The target is a bacterial cytidine deaminase, an enzyme that converts cytidine to uridine. The binder is a nanobody, and its site spans a helix near the start of the target chain, the loop leading into it, and strands near the far end.

Target sequence: MNNAFVDIQKSWDLACSARKNSYSPYSRFAVGAALTLRTGGTVTGCNVENASYGGTVCAERTAVFAAVAQGYRDFEHLVVVTETTPASPPCAFCLGVLAEFCPPDFPIYLANLKGIEKSFTLGELLPHPFQLAKNSTLL

Starting nanobody: QVQLQESGGGLVQAGGSLRLSCAASGSIKNIRFMTWYRQAPGKQREWVATMYNKGGITYASSVEGRFTLSRDNAKNTVYLQMNSLKPEDTAVYYCNLLAPFEAYWGQGTQVTVSS

Computed backbone of the complex, before any changes:
């Protein structure tokens, strides 16, 4: 039985905690993410930077990868915590990865250490994601 | 054009009660949720209680059972009833309203709980 409401503030707490584990020596820009499962649990992530830059993985993607590796594919919402005012949206790579699992109405909350500042759906942030069209691929 | 005004803060002895009010002026469509946050000097801000658009209410574990969130739709006002107050509840309490794309903040009201 699913909860009739979604507790986004607990996700904010978890994203703030996950942010503290960031490996961001190159940018010094620590990010935390909390990805809530449809079953009510939460998988967290933080950014892990790479000296060549191209190997860097954002907090949002570390959370999605960890969740999928644990066997979860159905998500309720995402909270992302940065230090910026205004709070920063996910990058294009992260939005593209979210779009593999999440519908356009998937809620994304952008927060900082003062609280949650913005609410978007995935479709508002990425209205026309790349997809392999159903009619152009083998069924 | 949306303004949030907190009131009801003050000094109270431990074990006492206060009721905070957050009145909204103006009209906001598509409210996601209203939250009371608090912040003590030198501490990270924390959420206290949240009322969601669909009527669900959640509390931080530190206040559950002692604080009660309620709403008066006619007055466009949210109340935080704080009972059994403890010195660790001392903070500035902020009312926050999250709508799509933006949040609105009140200026805060001080709550001080003495031993």
């Amino acid at each position: 039985m699913n909860n009739a409401f979604v507790d986004i503030q607990k996700s904010w707490d978890l994203a703030c905690s996950a942010r503290k584990n960031s490996y961001s020596p190159y940018s010094r820009f620590a990010v935390g993410a909390a990805l809530t499962l449809r079953t009510g649990g939460t998988v967290t992530g933080c950014n892990v930077e790479n000296a060549s830059y191209g190997g860097t993985v954002c907090a949002e993607r570390t959370a999605v990868f960890a969740a999928v590796a644990q066997g979860y594919r159905d998500f309720e919402h995402l909270v992302v915590v940065t230090e910026t005012t205004p709070a920063s949206p996910p990058c294009a790579f992260c939005l593209g990865v979210l779009a593999e699992f999440c519908p356009p109405d998937f809620p994304i909350y952008l927060a900082n250490l003062k609280g949650i500042e913005k609410s978007f759906t995935l479709g508002e942030l990425l209205p026309h994601p790349f997809q392999l069209a159903k009619n152009s691929t083998l069924l | 054009q949306v303004q949030l005004q907190e009131s009801g803060g003050g000094l109270v002895q431990a074990g006492g009660s206060l009721r905070l009010s957050c009145a909204a002026s103006g009209s906001i469509k598509n409210i996601r949720f209203m939250t009371w946050y608090r912040q003590a000097p030198g501490k990270q801000r924390e959420w206290v209680a949240t009322m969601y658009n669909k009527g669900g209410i959640t509390y931080a574990s530190s206040v559950e059972g002692r604080f009660t969130l309620s709403r008066d739709n006619a007055k466009n006002t949210v109340y935080l009833q704080m009972n059994s107050l403890k010195p660790e509840d001392t903070a500035v309490y902020y009312c926050n309203l999250l709508a799509p794309f933006e949040a609105y903040w009140g200026q805060g009201t001080q709550v001080t709980v003495s031993s």

Residues are numbered sequentially along each chain, without an antibody numbering scheme. Every structure and outcome here is computed, and none is measured. Each round alters the best design so far and is compared with it.

What happens when the binder's phenylalanine 33 changes to tyrosine? Phe33, in the CDR1 loop, rests against the target's Ile8, Tyr109 and Ile116. The variant comes out far behind in the prediction. Tyr33 trades those contacts for a hydrogen bond to the target's Gln9, and the binder's Tyr37 loses its bond to the target's Ile116 backbone. In this setting, the added hydroxyl seems to shift the fit.

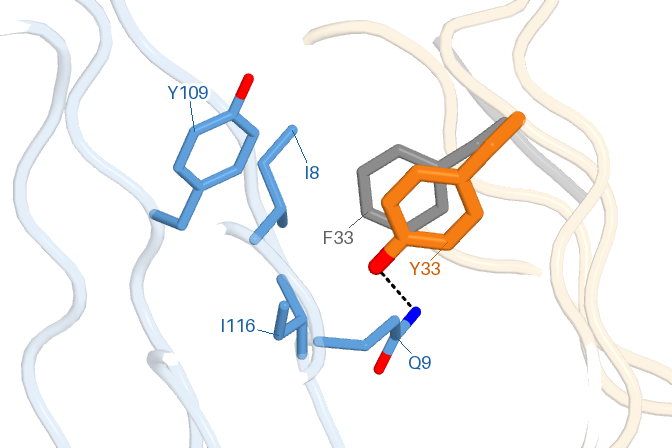
Phenylalanine 33 to tyrosine near the target's Ile8, Gln9, Tyr109 and Ile116, with the old side chain gray, the new one orange and target residues blue. Each close-up shows one of several predicted models, with close polar atoms joined by dashes; the text goes by what most predictions agree on, which may be fewer bonds.

How does leucine 98 to tyrosine fare? The binder's Leu98, in CDR3, lies against the target's Tyr109 and the strand from Ile116 to Ser119. This design ranks far lower, and no reliable binding arrangement emerges. A rigid ring may be too bulky for such a closely surrounded spot.

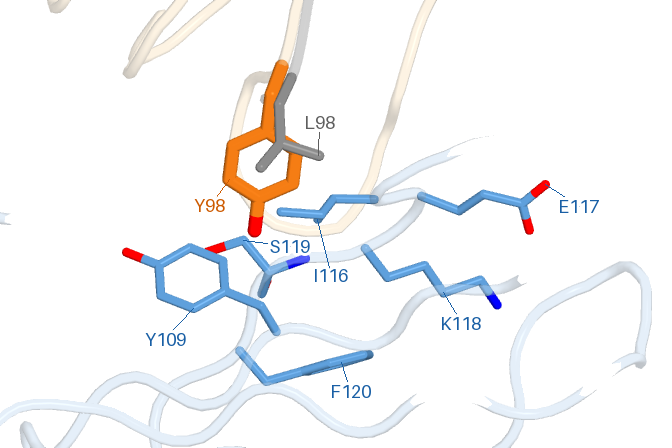
Leucine 98 to tyrosine, laid onto the earlier pose beside the target's Tyr109 and Ile116 to Phe120.

Over in CDR2, what does tyrosine 52 to valine do? The binder's Tyr52 touches the target's Phe5, Asp7 and Ile8, hydrogen bonding to Asp7 and the Ile8 backbone. The change is predicted to be very harmful, leaving the nanobody's placement uncertain. Valine branches close to the backbone and cannot hydrogen bond through its side chain, and either feature could matter.

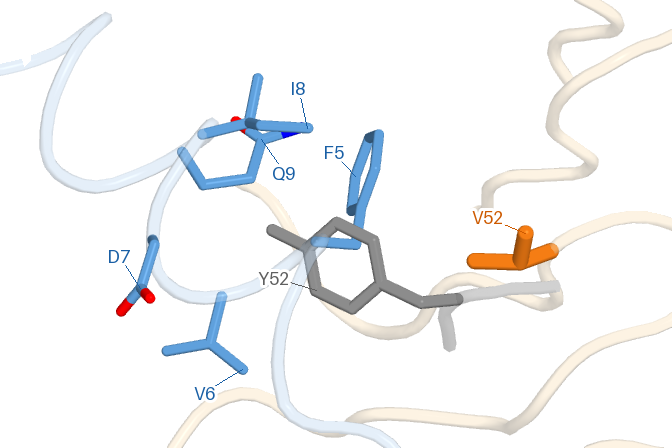
Tyrosine 52 to valine beside the target's Phe5 to Gln9.

What about phenylalanine 33 to glutamate, at the binder position facing the target's Ile8, Tyr109 and Ile116? It is expected to hurt badly. The model finds no convincing complex, plausibly because a negative charge is costly to bury among largely nonpolar side chains.

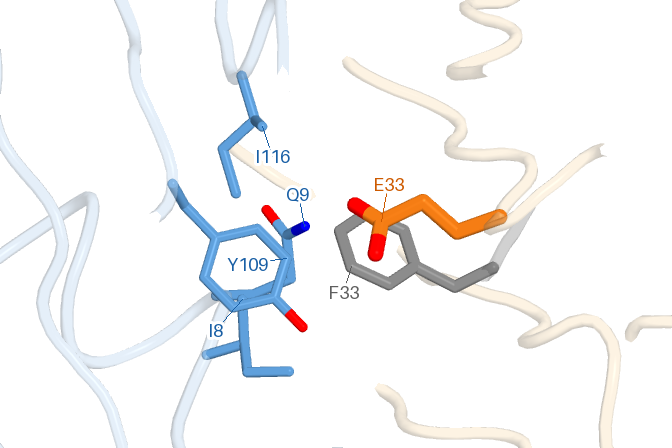
Phenylalanine 33 to glutamate near the target's Ile8, Gln9, Tyr109 and Ile116.

How do tyrosine 52 to aspartate, proline 100 to asparagine and alanine 103 to glycine work together? The binder's Tyr52 meets the target's Phe5, Asp7 and Ile8, while Pro100 grazes the target's Ser119 and Ala103 pairs backbones with its Glu117. The combination ranks much lower, with no dependable docking. Asp52 might repel the target's Asp7, or the other changes might loosen CDR3, but the effects cannot be separated.

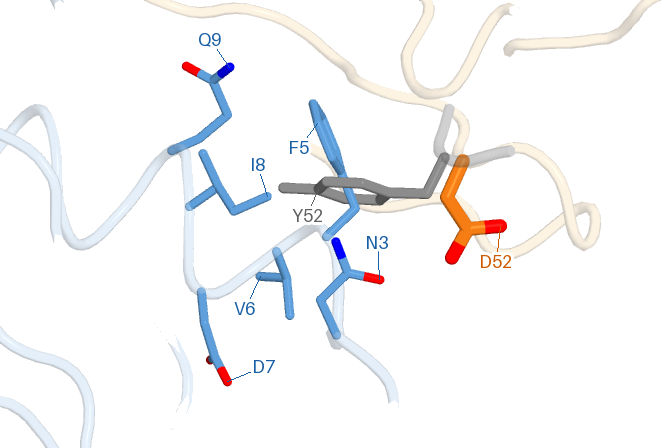
Tyrosine 52 to aspartate near the target's Asn3 and Phe5 to Gln9.

And tyrosine 52 to asparagine alone, at that same contact with the target's Phe5, Asp7 and Ile8? This comes out ahead in the prediction and becomes the best design so far. Asn52 keeps only the Phe5 contact. Elsewhere, the binder's Thr35 settles against the target's Gln9, and Phe33 loses touch with the target's Ile116. The contacts do not readily explain the gain, though a small, neutral, polar residue may let the surfaces seat more comfortably.

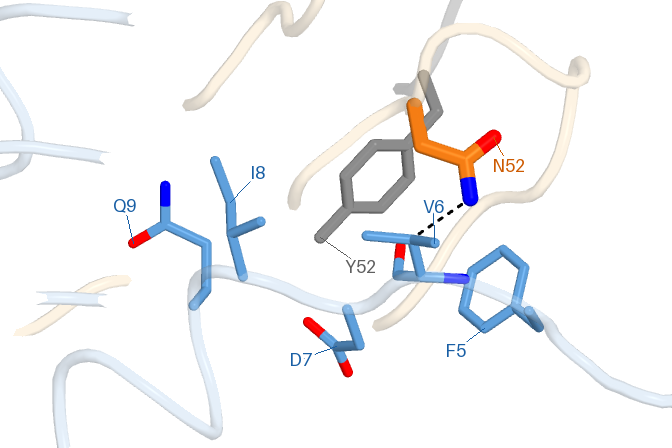
Tyrosine 52 to asparagine beside the target's Phe5 to Gln9.

With Asn52 in place, what does threonine 58 to lysine do? The binder's Thr58, in CDR2, sits against the target's Phe5 and Asp7. The change is predicted to be harmless but no real help, and is not kept. Lys58 touches the same residues without forming a salt bridge to Asp7. The binder's Phe33 and Thr50 gain contact with the target's Phe5, and Asn96 bonds to its Ile116 backbone, so extra contacts alone need not lift a design.

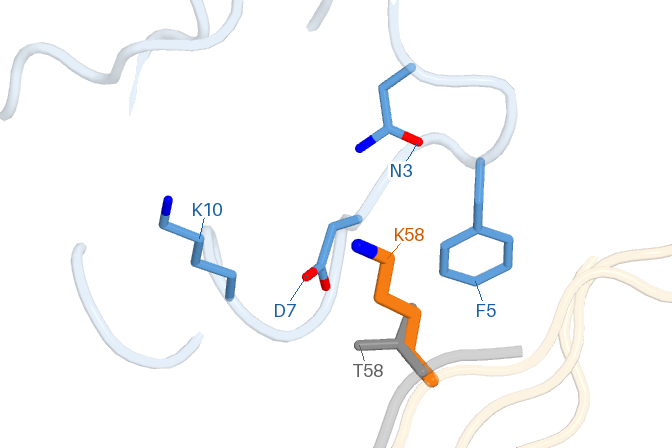
Threonine 58 to lysine near the target's Asn3, Phe5, Asp7 and Lys10.

What comes of leucine 98 to phenylalanine, where the binder meets the target's Tyr109 and Ile116 to Ser119? The design falls far behind in the prediction and has no trustworthy pose. Since phenylalanine lacks tyrosine's hydroxyl, the ring itself looks like the trouble.

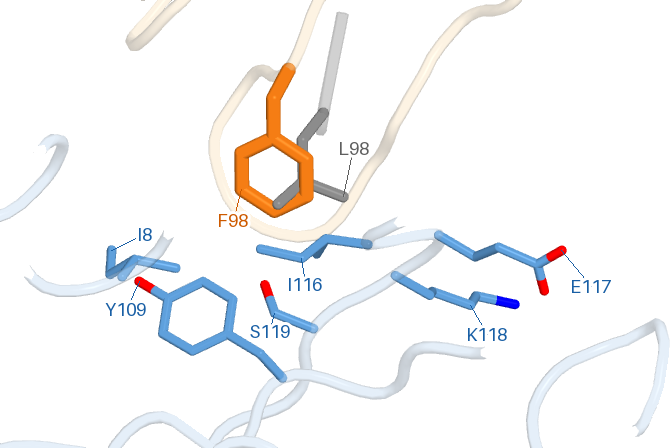
Leucine 98 to phenylalanine near the target's Ile8, Tyr109 and Ile116 to Ser119.

What if glycine 56 to tyrosine, asparagine 96 to phenylalanine and phenylalanine 101 to lysine arrive together? The binder's Gly56 and Asn96 only brush the target's Phe5 and Ile116, respectively. Its Phe101 pairs backbones with the target's Ser119 and leans on Phe120 and Glu124. The set is expected to hurt greatly, and the complex becomes uncertain. Crowding from the new rings or loss of the old one could be responsible.

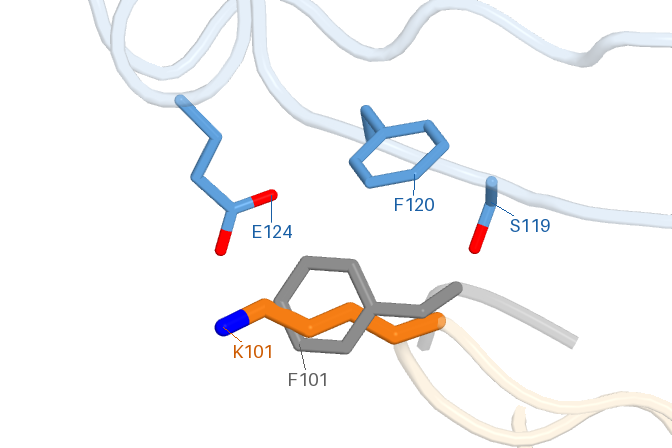
Phenylalanine 101 to lysine beside the target's Ser119, Phe120 and Glu124.

How does phenylalanine 101 to histidine do, at that CDR3 contact with the target's Ser119, Phe120 and Glu124? It ranks higher and is carried forward alongside Asn52. His101 preserves the backbone pairing and both side-chain contacts, and adds a hydrogen bond to Glu124. A flat ring with polar nitrogens probably suits a spot with both an aromatic and an acidic neighbor.

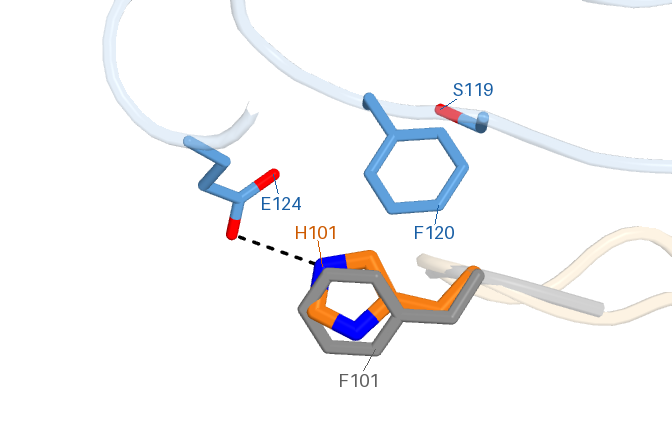
Phenylalanine 101 to histidine beside the target's Ser119, Phe120 and Glu124.

What follows from threonine 58 to isoleucine, histidine 101 to threonine and glutamate 102 to glutamine? The binder's Thr58 now touches the target's Asp7, His101 engages its Ser119, Phe120 and Glu124, and Glu102 skims its Glu117 and Lys118. The variant ranks far lower. Ile58 adds contact with the target's Phe5 and Gln102 stays peripheral, but Thr101 retains only Phe120. The lost hydrogen bonds are a plausible cause, though no change is isolated.

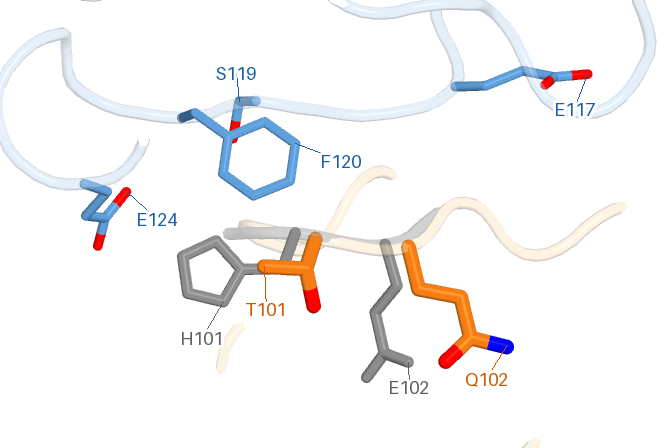
Histidine 101 to threonine and glutamate 102 to glutamine near the target's Glu117, Ser119, Phe120 and Glu124.

What is the effect of threonine 35 to histidine? The binder's Thr35, in CDR1, nestles against the target's Gln9 and hydrogen bonds to it. The prediction puts this design far behind, without a settled position on the target. The binder's Tyr37, Trp47 and Thr50 also surround Gln9, probably leaving little room for a ring.

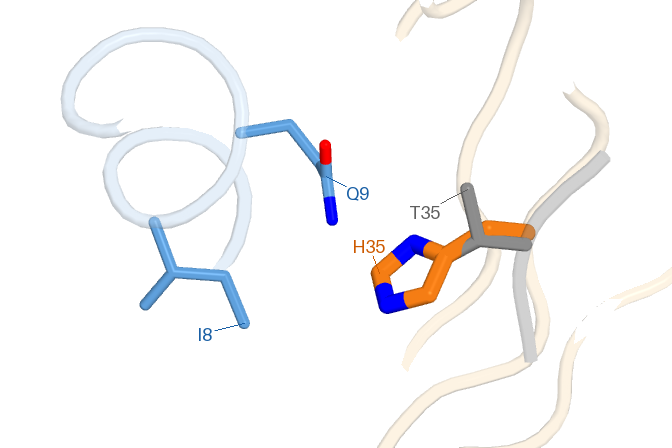
Threonine 35 to histidine beside the target's Ile8 and Gln9.

How about phenylalanine 33 to isoleucine, leucine 98 to lysine and proline 100 to phenylalanine? The binder's Phe33 and Leu98 both touch the target's Tyr109, with the former also reaching Ile8 and the latter Ile116 to Lys118. Its Pro100 just reaches the target's Ser119. Together the changes are predicted to be very harmful, and no credible complex forms. A charge at the enclosed position 98 is one suspect among several.

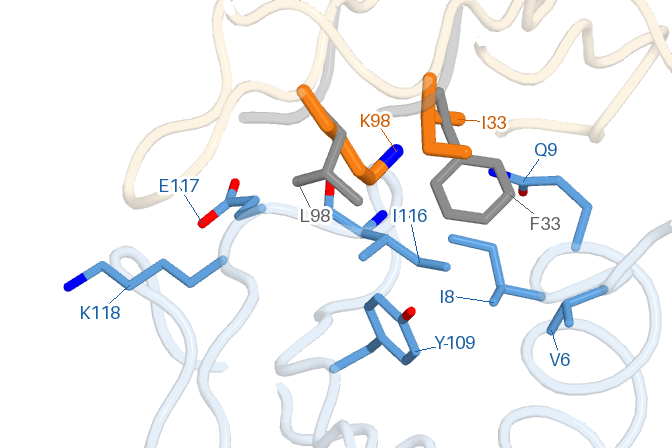
Leucine 98 to lysine and phenylalanine 33 to isoleucine, laid onto the earlier pose near the target's Ile8, Tyr109 and Ile116 to Lys118.

Where do phenylalanine 33 to leucine, histidine 101 to tyrosine and glutamate 102 to arginine lead? The binder's Phe33 covers the target's Ile8 and Tyr109, His101 holds its Ser119, Phe120 and Glu124, and Glu102 lies at the fringe by its Glu117 and Lys118. The result ranks much lower. Leu33 loses Tyr109, Tyr101 keeps the Glu124 bond but loses the backbone pairing with Ser119, and Arg102 remains marginal. The binder's Arg45 also drops its bond to the target's Lys114 backbone. These scattered losses may outweigh small gains elsewhere.

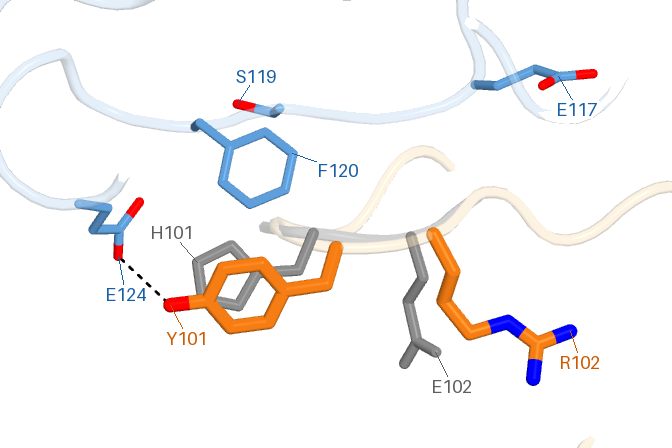
Histidine 101 to tyrosine and glutamate 102 to arginine near the target's Glu117, Ser119, Phe120 and Glu124.

How does threonine 58 to lysine behave with His101 present? Here the binder's Thr58 contacts the target's Asp7. The two designs come out about level in the prediction, so threonine stays. Lys58 touches the target's Phe5 instead, as the binder's Thr50 now does too. This edge of the interface appears to accept lysine without rewarding it.

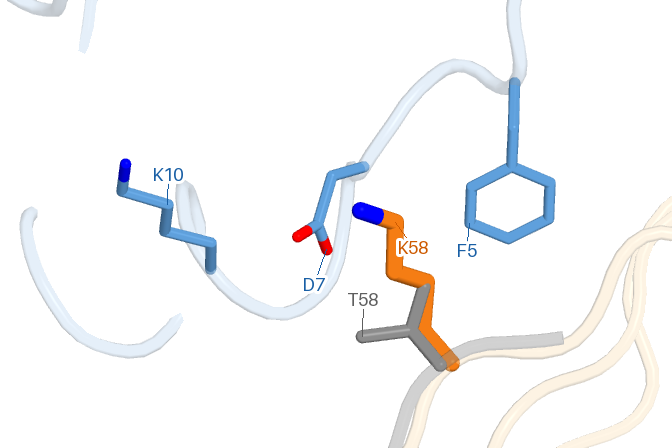
Threonine 58 to lysine near the target's Phe5, Asp7 and Lys10.

What happens with phenylalanine 33 to tyrosine, glycine 56 to glutamate and proline 100 to arginine? The binder's Phe33 rests on the target's Ile8 and Tyr109, while Gly56 and Pro100 make glancing contact with the target's Phe5 and Ser119. The combination is predicted to be helpful, and all three changes join the best design so far.

Arg100 forms a salt bridge with the target's Glu124 and a backbone hydrogen bond to its Ser119, which proline, lacking an amide hydrogen, could not donate. Glu56 makes no lasting contact. The binder's Asn96 bonds to the target's Ile116 backbone as Leu98 loses touch with that residue. Tyr33 keeps Ile8 and Tyr109 this time, suggesting that its effect depends on the surrounding sequence. Arginine is an appealing explanation for the gain, but it is never tested alone.

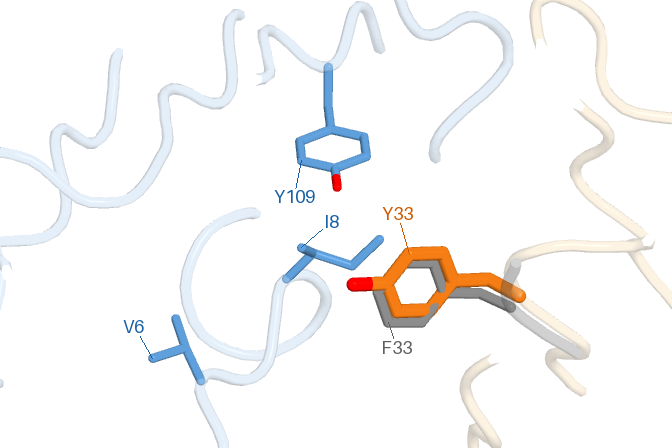
Phenylalanine 33 to tyrosine beside the target's Val6, Ile8 and Tyr109.

What does leucine 98 to threonine do? The binder's Leu98 now sits against the target's Tyr109 and Lys118. The change is expected to hurt severely, and the model cannot place the nanobody with confidence. With larger rings and a smaller polar residue all faring poorly, the spot seems to need leucine's shape and greasiness.

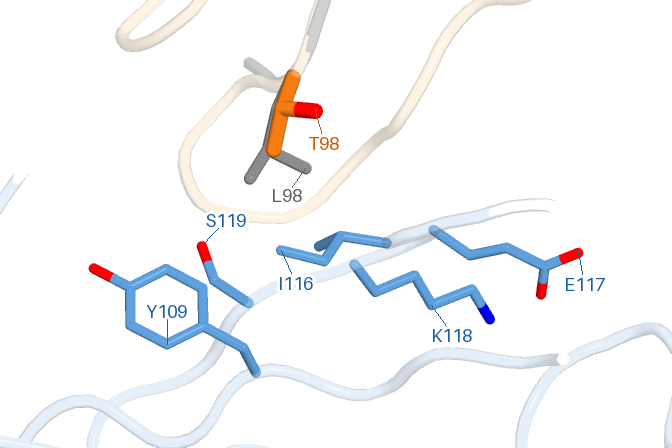
Leucine 98 to threonine near the target's Tyr109 and Ile116 to Ser119.

And histidine 101 to leucine? The binder's His101 hydrogen bonds to the target's Ser119 and Glu124 and lies against its Phe120. This variant ranks far lower. Leu101 keeps only Phe120, the backbone pairing with Ser119 passes to the binder's Arg100, and Asn96 loses its bond to the target's Ile116. Phenylalanine is nonpolar too and holds the pairing, so ring shape probably matters as well as polarity.

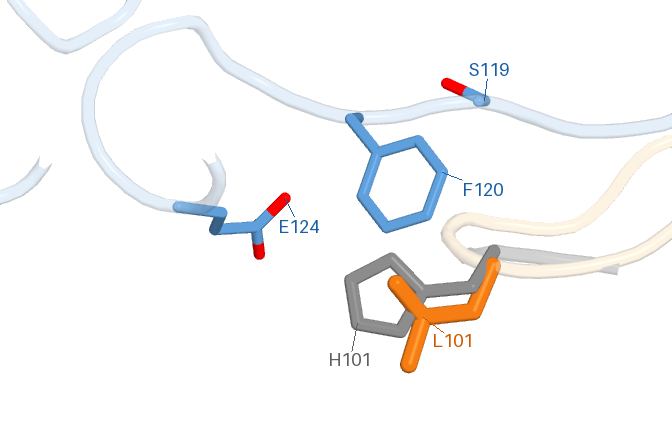
Histidine 101 to leucine beside the target's Ser119, Phe120 and Glu124.

The best design overall carries Tyr33, Asn52, Glu56, Arg100 and His101. It comes out far ahead of the start in the prediction, with a confidently modelled interface.

Final nanobody: QVQLQESGGGLVQAGGSLRLSCAASGSIKNIRYMTWYRQAPGKQREWVATMNNKGEITYASSVEGRFTLSRDNAKNTVYLQMNSLKPEDTAVYYCNLLARHEAYWGQGTQVTVSS

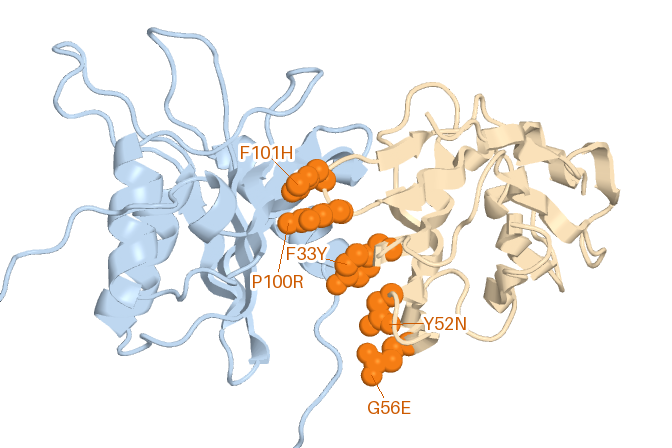
The whole final complex, with the target pale blue, the binder pale orange and side chains that differ from the start as orange spheres.

On the target's helix, the predictions favor an aromatic ring at binder position 33 against Ile8 and Tyr109, and a small threonine at 35 beside Gln9. The binder's framework residues Tyr37 and Trp47 bond to the target's Gln9 and touch its Trp12, while Arg45 and Trp105 meet its Lys114, though no round varies them. Position 52 does best with small, neutral asparagine, and 58 accepts threonine or lysine.

Along the target's strand, the predictions favor leucine at binder position 98, backbone pairing from 101 and 103 to the target's Ser119 and Glu117, and histidine at 101 to serve both its Phe120 and Glu124. The best design also pairs the binder's Arg100 and Glu102 with the target's Glu124 and Lys118, though neither salt bridge is tested alone. The changes to avoid are glutamate at 33, histidine at 35, valine at 52, a ring or threonine at 98, and replacements at 101 that give up the backbone bond to the target's Ser119.